Side-chain edits to a minibinder against a cupin domain protein

A tyrosine on a helix is the landmark of this site on a cupin domain-containing protein from Gammaproteobacteria. Around it, strands and loops present a mix of aromatic and acidic side chains, which a 75-residue minibinder met mainly with its beta strands. All structures and binding effects here were predicted by computation, and none was measured.

Target sequence: MDIRKAQITDEFVVLDGQQRASRVAVNEGMYAALDRDFNQFRQCSLVAQYEFSGPWNSWEIHPAGDETVILLSGSATFTLLTGDGQQQVALATAGDYVLIPQGIWHTATTSEATRLLFITPGENTRHHQGAEPPAL

Starting binder: MKKFKFEFEDGSEVEITLYDNGSIESDSEDYNVYQVKKKDKTYLYAMPANDGFSSDYYVIIIDDDKVTVLKYEKQ

The predicted pose of the binder on its target:
Amino acid sequence: MDIRKAQITDEFVVLDGQQRASRVAVNEGMYAALDRDFNQFRQCSLVAQYEFSGPWNSWEIHPAGDETVILLSGSATFTLLTGDGQQQVALATAGDYVLIPQGIWHTATTSEATRLLFITPGENTRHHQGAEPPAL
Amino acid sequence: MKKFKFEFEDGSEVEITLYDNGSIESDSEDYNVYQVKKKDKTYLYAMPANDGFSSDYYVIIIDDDKVTVLKYEKQ
């Protein structure tokens, strides 16, 4: 692995089960490369930066591990579906973060052009479309 | 403000709103859209929303006012 500066929006990082890091180029074929090269993402996490404006149109769940989400700019509110209902966590200052426990359905809304850094255990990630939470 | 609607051969769709300040919103019942703003270009990865695995995704690339749509298939 070359020792050099990289920009997260140029290259994402995959962390594997042996604590190895790999760079993955952000380009049109990135997700095809992720699917091809990382064994169904078993024991892998993706370090990615995405931009959002407004509410997500889906709920997401990561059964393989805990997710870290770090606010880089803007603001975000995460809604987590816990055993007692829905819990909200607001990220307002750059550097604020939330840990989303393994197996917890979550969604978010953001201010315009909000940038979030994700460290996501990708194995068997599932989605539920729409604003309404999935039935448990 | 400019709006784009991309309808695909199976009837699925993605709607994109491009604001004058460069902000982009996406809306789709069929895809989860992930946005990466990379200096001169914006990549919008339209990943299928169903519970099953899909061999396909679309990427919408916005470079200034030029819009390109590509289809990728899993191997």

Each candidate was made from the baseline, meaning the best design up to that point. Edits always refer to binder residues.

The first candidate was N32E/K37I. Binder N32 hydrogen-bonded to target S58 and Q129 and lay against H127, while binder K37 formed a salt bridge with target E51. The pair was predicted to be deleterious and was dropped. The glutamate kept the asparagine's partners, but isoleucine could not form the salt bridge, and the hydrogen bonds from binder N21 and S23 to target E112 disappeared. Either loss may have contributed.

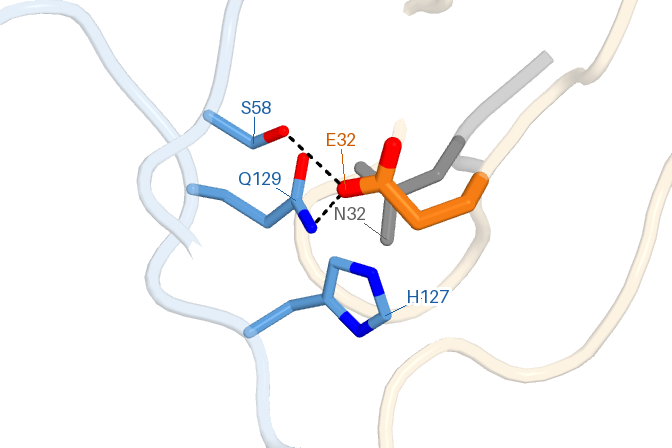
N32E beside target S58, H127 and Q129, with the old side chain gray, the new one orange and target residues blue. These views use one predicted model apiece and draw its polar contacts as dashes; the description keeps to bonds found in a majority of the models.

Y45M replaced a tyrosine that hydrogen-bonded to the backbone of target N27 and rested against helix residues M30 and Y31. By the model, this candidate was far less likely to bind, so the tyrosine stayed. No reliable bound arrangement emerged. Methionine lacks both the ring and the hydroxyl, suggesting that one or both anchored the binder here.

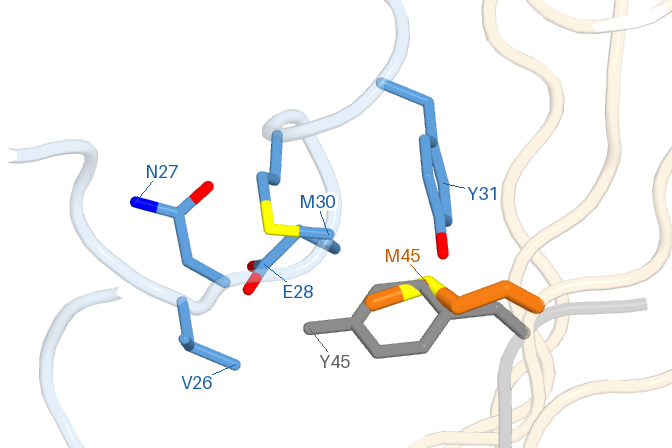
Y45M with target V26, N27, E28, M30 and Y31.

Y34R changed a strand tyrosine that lay against target Y50 and hydrogen-bonded to E60 and H127. The edit was predicted to be beneficial and entered the baseline. Arginine formed a salt bridge with target E60 and contacted both Y50 and F52, while binder K38 gained a salt bridge to target D10. A long side chain with a positive tip probably suited an acid flanked by aromatic rings.

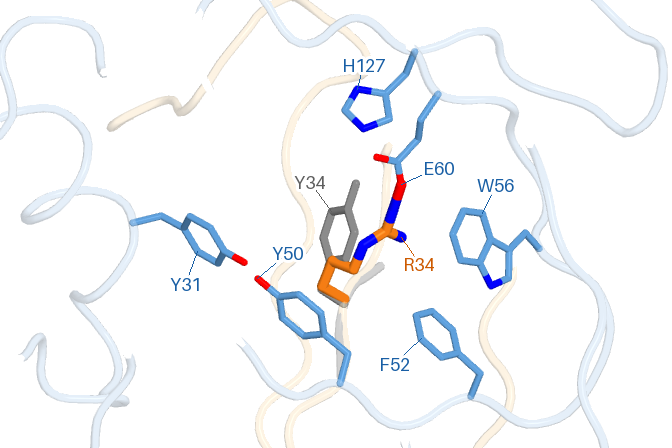
Y34R among target Y31, Y50, F52, W56, E60 and H127.

Next came E29P/R34Y/K38Y/S54D. Binder R34 and K38 held those salt bridges, whereas loop residues E29 and S54 only grazed target Q129 and the helix, respectively. The set was predicted to be severely damaging and was discarded. The model could not place the binder with confidence. Removing positive charges from an acidic interface was a plausible cause, though the proline or aspartate could also have mattered.

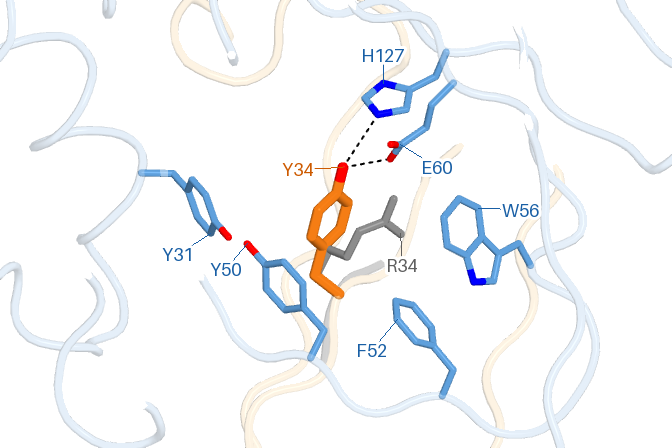
R34Y among target Y31, Y50, F52, W56, E60 and H127.

Y19A/D51K altered a strand tyrosine that brushed target E112 and a loop aspartate that brushed target T125. The prediction was that this was harmful, and the baseline stood. The lysine remained peripheral, and binder N21 and S23 again lost their hold on target E112. The tyrosine may have supported that corner of the binder, but it was not tested alone.

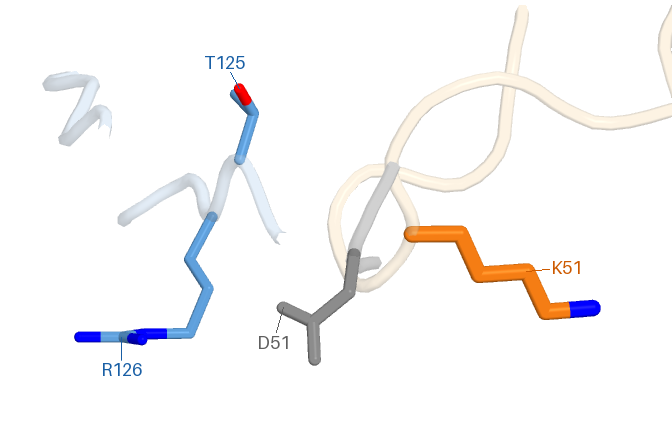
D51K near target T125 and R126.

K37R/S54V/Y57V/Y72H changed the lysine paired with target E51 and three residues facing the helix region. Binder S54 skimmed the helix, Y57 contacted target E28, G29, Y31 and A32, and binder Y72 met target E28 and G29. Together the edits were predicted to be neutral, and none was kept. Arginine preserved the salt bridge, binder V57 retained only target Y31, and the histidine met target A32. New contacts from binder V54 to target Y31, L34 and D35 may have offset the tyrosines' lost hydrogen bonds.

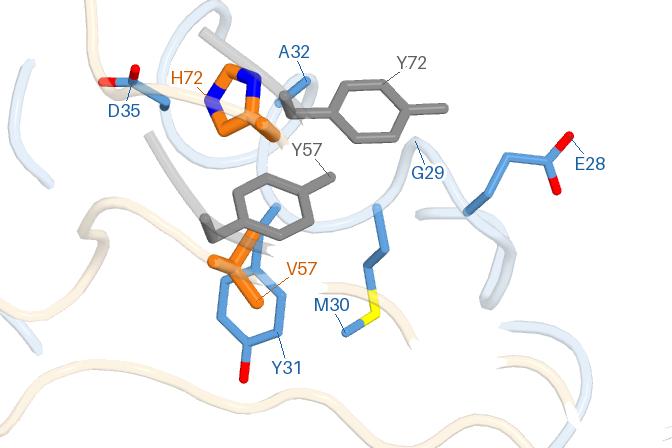
Y57V and Y72H with target E28, G29, M30, Y31, A32 and D35.

S55G removed a loop side chain that sat against target A32 and D35. It was predicted to be harmless but was not adopted. Glycine made no lasting contact, so the serine's contribution was probably small.

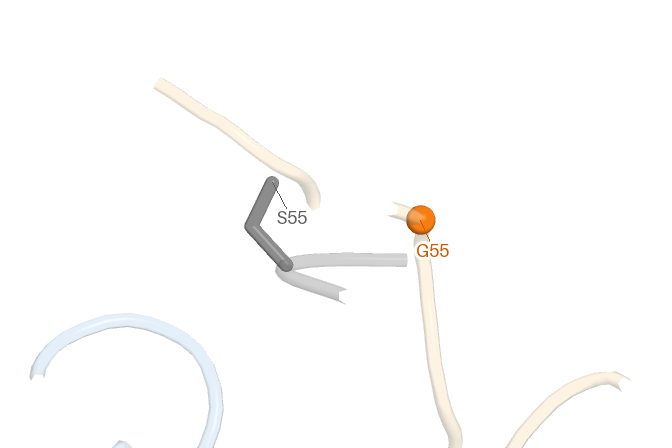
S55G, with the old binder laid onto the new pose and no target residue close enough to draw.

In S23T/N32V, the serine had been hydrogen-bonded to target E112 and the asparagine, in this baseline, to target H127. This candidate was more likely to bind, by the model, and became the baseline. Threonine kept the bond to E112, and valine lay against H127 without one. Binder Y57 also gained hydrogen bonds to the target helix backbone. Both new residues are beta-branched and favor strands, so they may have steadied the sheet, although neither could be credited separately.

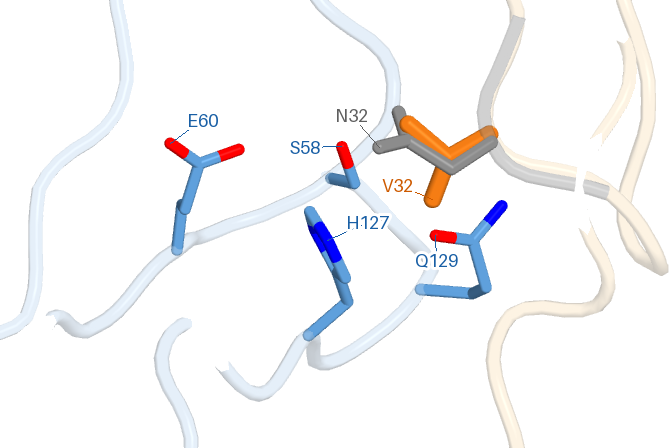
N32V with target S58, E60, H127 and Q129.

F53I swapped a loop phenylalanine that had no persistent target contact in that baseline. The model rated it neutral, and phenylalanine was retained. Isoleucine found no steady partner either, which fitted the lack of change.

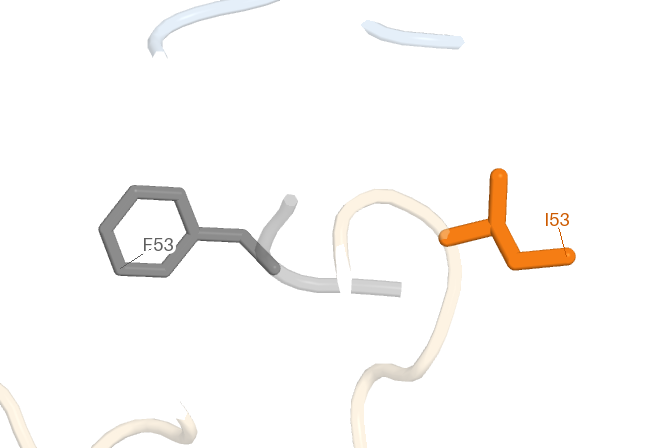
F53I, with the old binder overlaid on the new pose and no target residue near enough to show.

K37H/Y72R replaced the salt-bridge partner of target E51 and the tyrosine lying over target E28 and G29. Predicted to be strongly deleterious, the pair was rejected. Histidine still touched E51 but, being mostly uncharged, formed no salt bridge. The arginine touched target E28 without forming one either, and binder T23 lost target E112. The missing charge pair was a likely contributor, though not an isolated one.

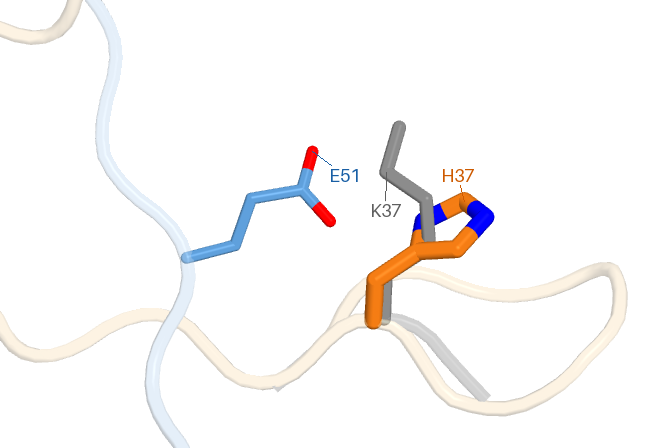
K37H beside target E51.

D27T/M47V involved an aspartate at the fringe of target N57 and a methionine resting on target Y31. These edits were predicted to be tolerated, with no gain, and were left behind. Threonine had no stable contact, while valine still reached Y31, suggesting that a smaller hydrophobic group sufficed.

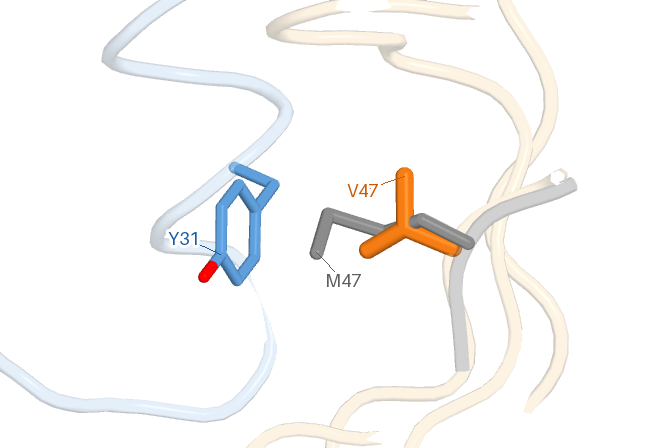
M47V beside target Y31.

In E25F/Y57T, the glutamate had only glanced off target S53, while the tyrosine covered target Y31 and A32 and hydrogen-bonded to their backbone and that of E28. The predicted effect was very harmful, so the baseline held. Phenylalanine scarcely reached target N57, threonine almost lost Y31, and binder T23 let go of target E112. Poor coverage of the helix may explain this, as might the new bulk near binder T23.

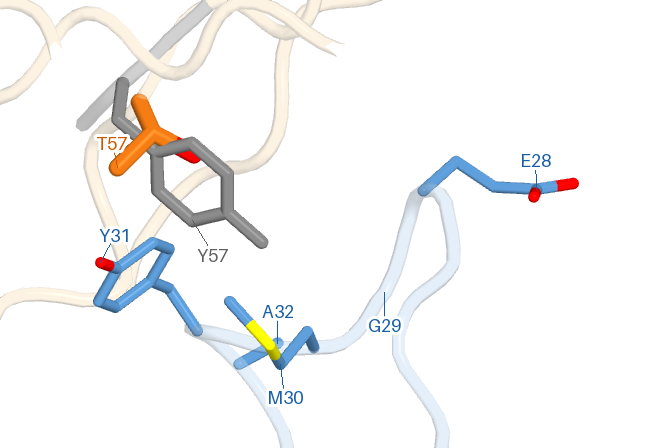
Y57T with target E28, G29, M30, Y31 and A32.

D27E/Y57Q replaced the same helix-facing tyrosine, along with the aspartate near target N57. This combination was predicted to be neutral and was not carried forward. The glutamate made no steady contact, but glutamine stayed against target Y31, and binder Y72 shifted to target A32 and D35. The backbone hydrogen bonds from binder Y57 thus seemed dispensable when Y31 stayed covered and a neighbor could compensate.

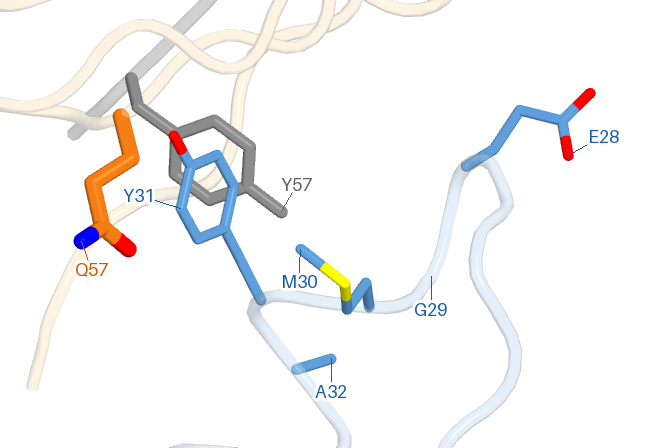
Y57Q with target E28, G29, M30, Y31 and A32.

Y43M changed a strand tyrosine lying against target loop residues N27 and E28. It was harmless in the prediction and left the baseline unchanged. Methionine made the same contacts, so this position apparently did not need a ring.

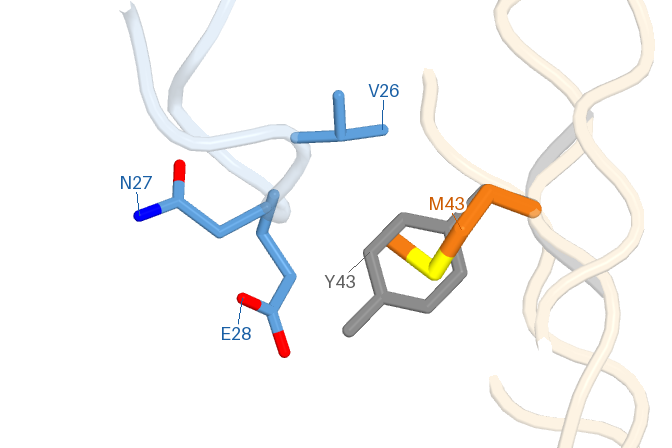
Y43M near target V26, N27 and E28.

K5L/I16V/K37R/Y72I combined two strand positions lacking steady target contacts with the lysine paired to target E51 and the tyrosine over target E28 and G29. The set was predicted to be advantageous and became the baseline. Arginine kept the salt bridge, isoleucine touched only E28, and binder L5 and V16 stayed off the interface. Binder Y57 added a hydrogen bond to the backbone of target M30, but the contacts did not clearly explain the gain or single out an edit.

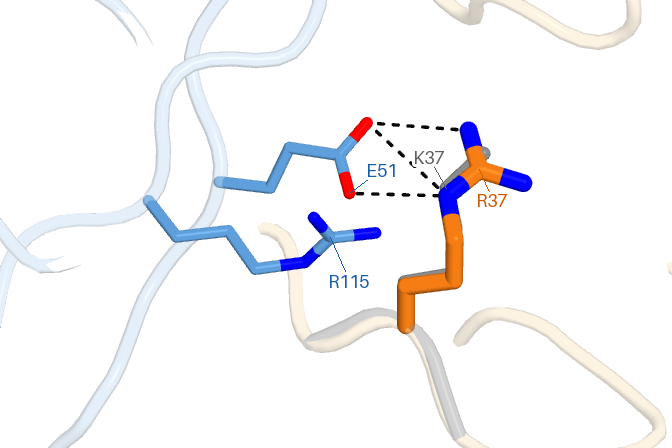
K37R with target E51 and R115.

A49P/S54K altered a loop alanine that touched target Q129 and a serine just within reach of target D35. The model predicted a neutral effect, and neither edit was kept. Proline contacted target H127 instead, while lysine only skirted target D35 and Q40, apparently adding little.

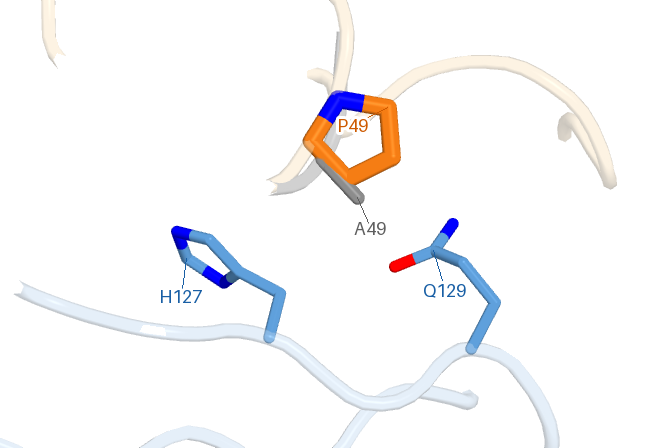
A49P near target H127 and Q129.

The best design overall carried K5L/I16V/S23T/N32V/Y34R/K37R/Y72I. By the model, it was far more likely to bind than the starting binder, and its interface was predicted with confidence.

Final binder: MKKFLFEFEDGSEVEVTLYDNGTIESDSEDYVVRQVRKKDKTYLYAMPANDGFSSDYYVIIIDDDKVTVLKIEKQ

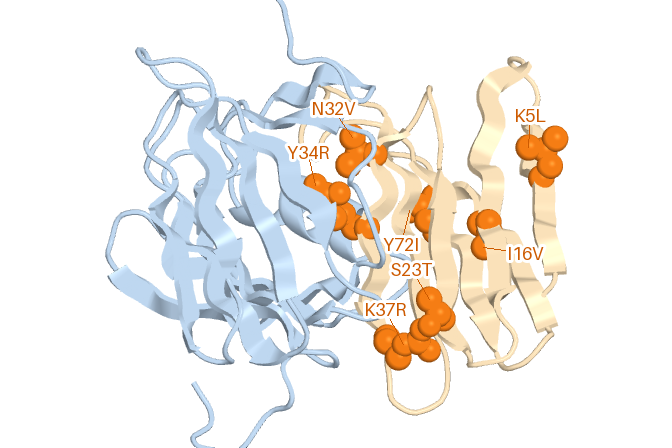
The whole final complex, with the target pale blue, the binder pale orange and side chains that differ from the start as orange spheres.

The predictions favored a binder strand that paired with the backbone of target E51 through Q35 and set positive side chains against the target's acids. Binder R34 met target E60, lysine or arginine at binder 37 met E51, and binder K38, just beyond the strand, met D10. Of these, R34 had the clearest support, having been tested alone. Binder T23 and V32 were favored as a pair, and hydrogen bonds to target E112 were lost in several poorer candidates.

Against the target helix and its preceding loop, the predictions favored tyrosine at binder 45 and side chains at 47 and 57 that still reached target Y31. Binder positions 43, 53 and 55 were more forgiving. The clearest edit to avoid was Y45M. On the weaker evidence of combined edits, the model also disfavored giving up the salt bridges or leaving binder 57 out of reach of the helix.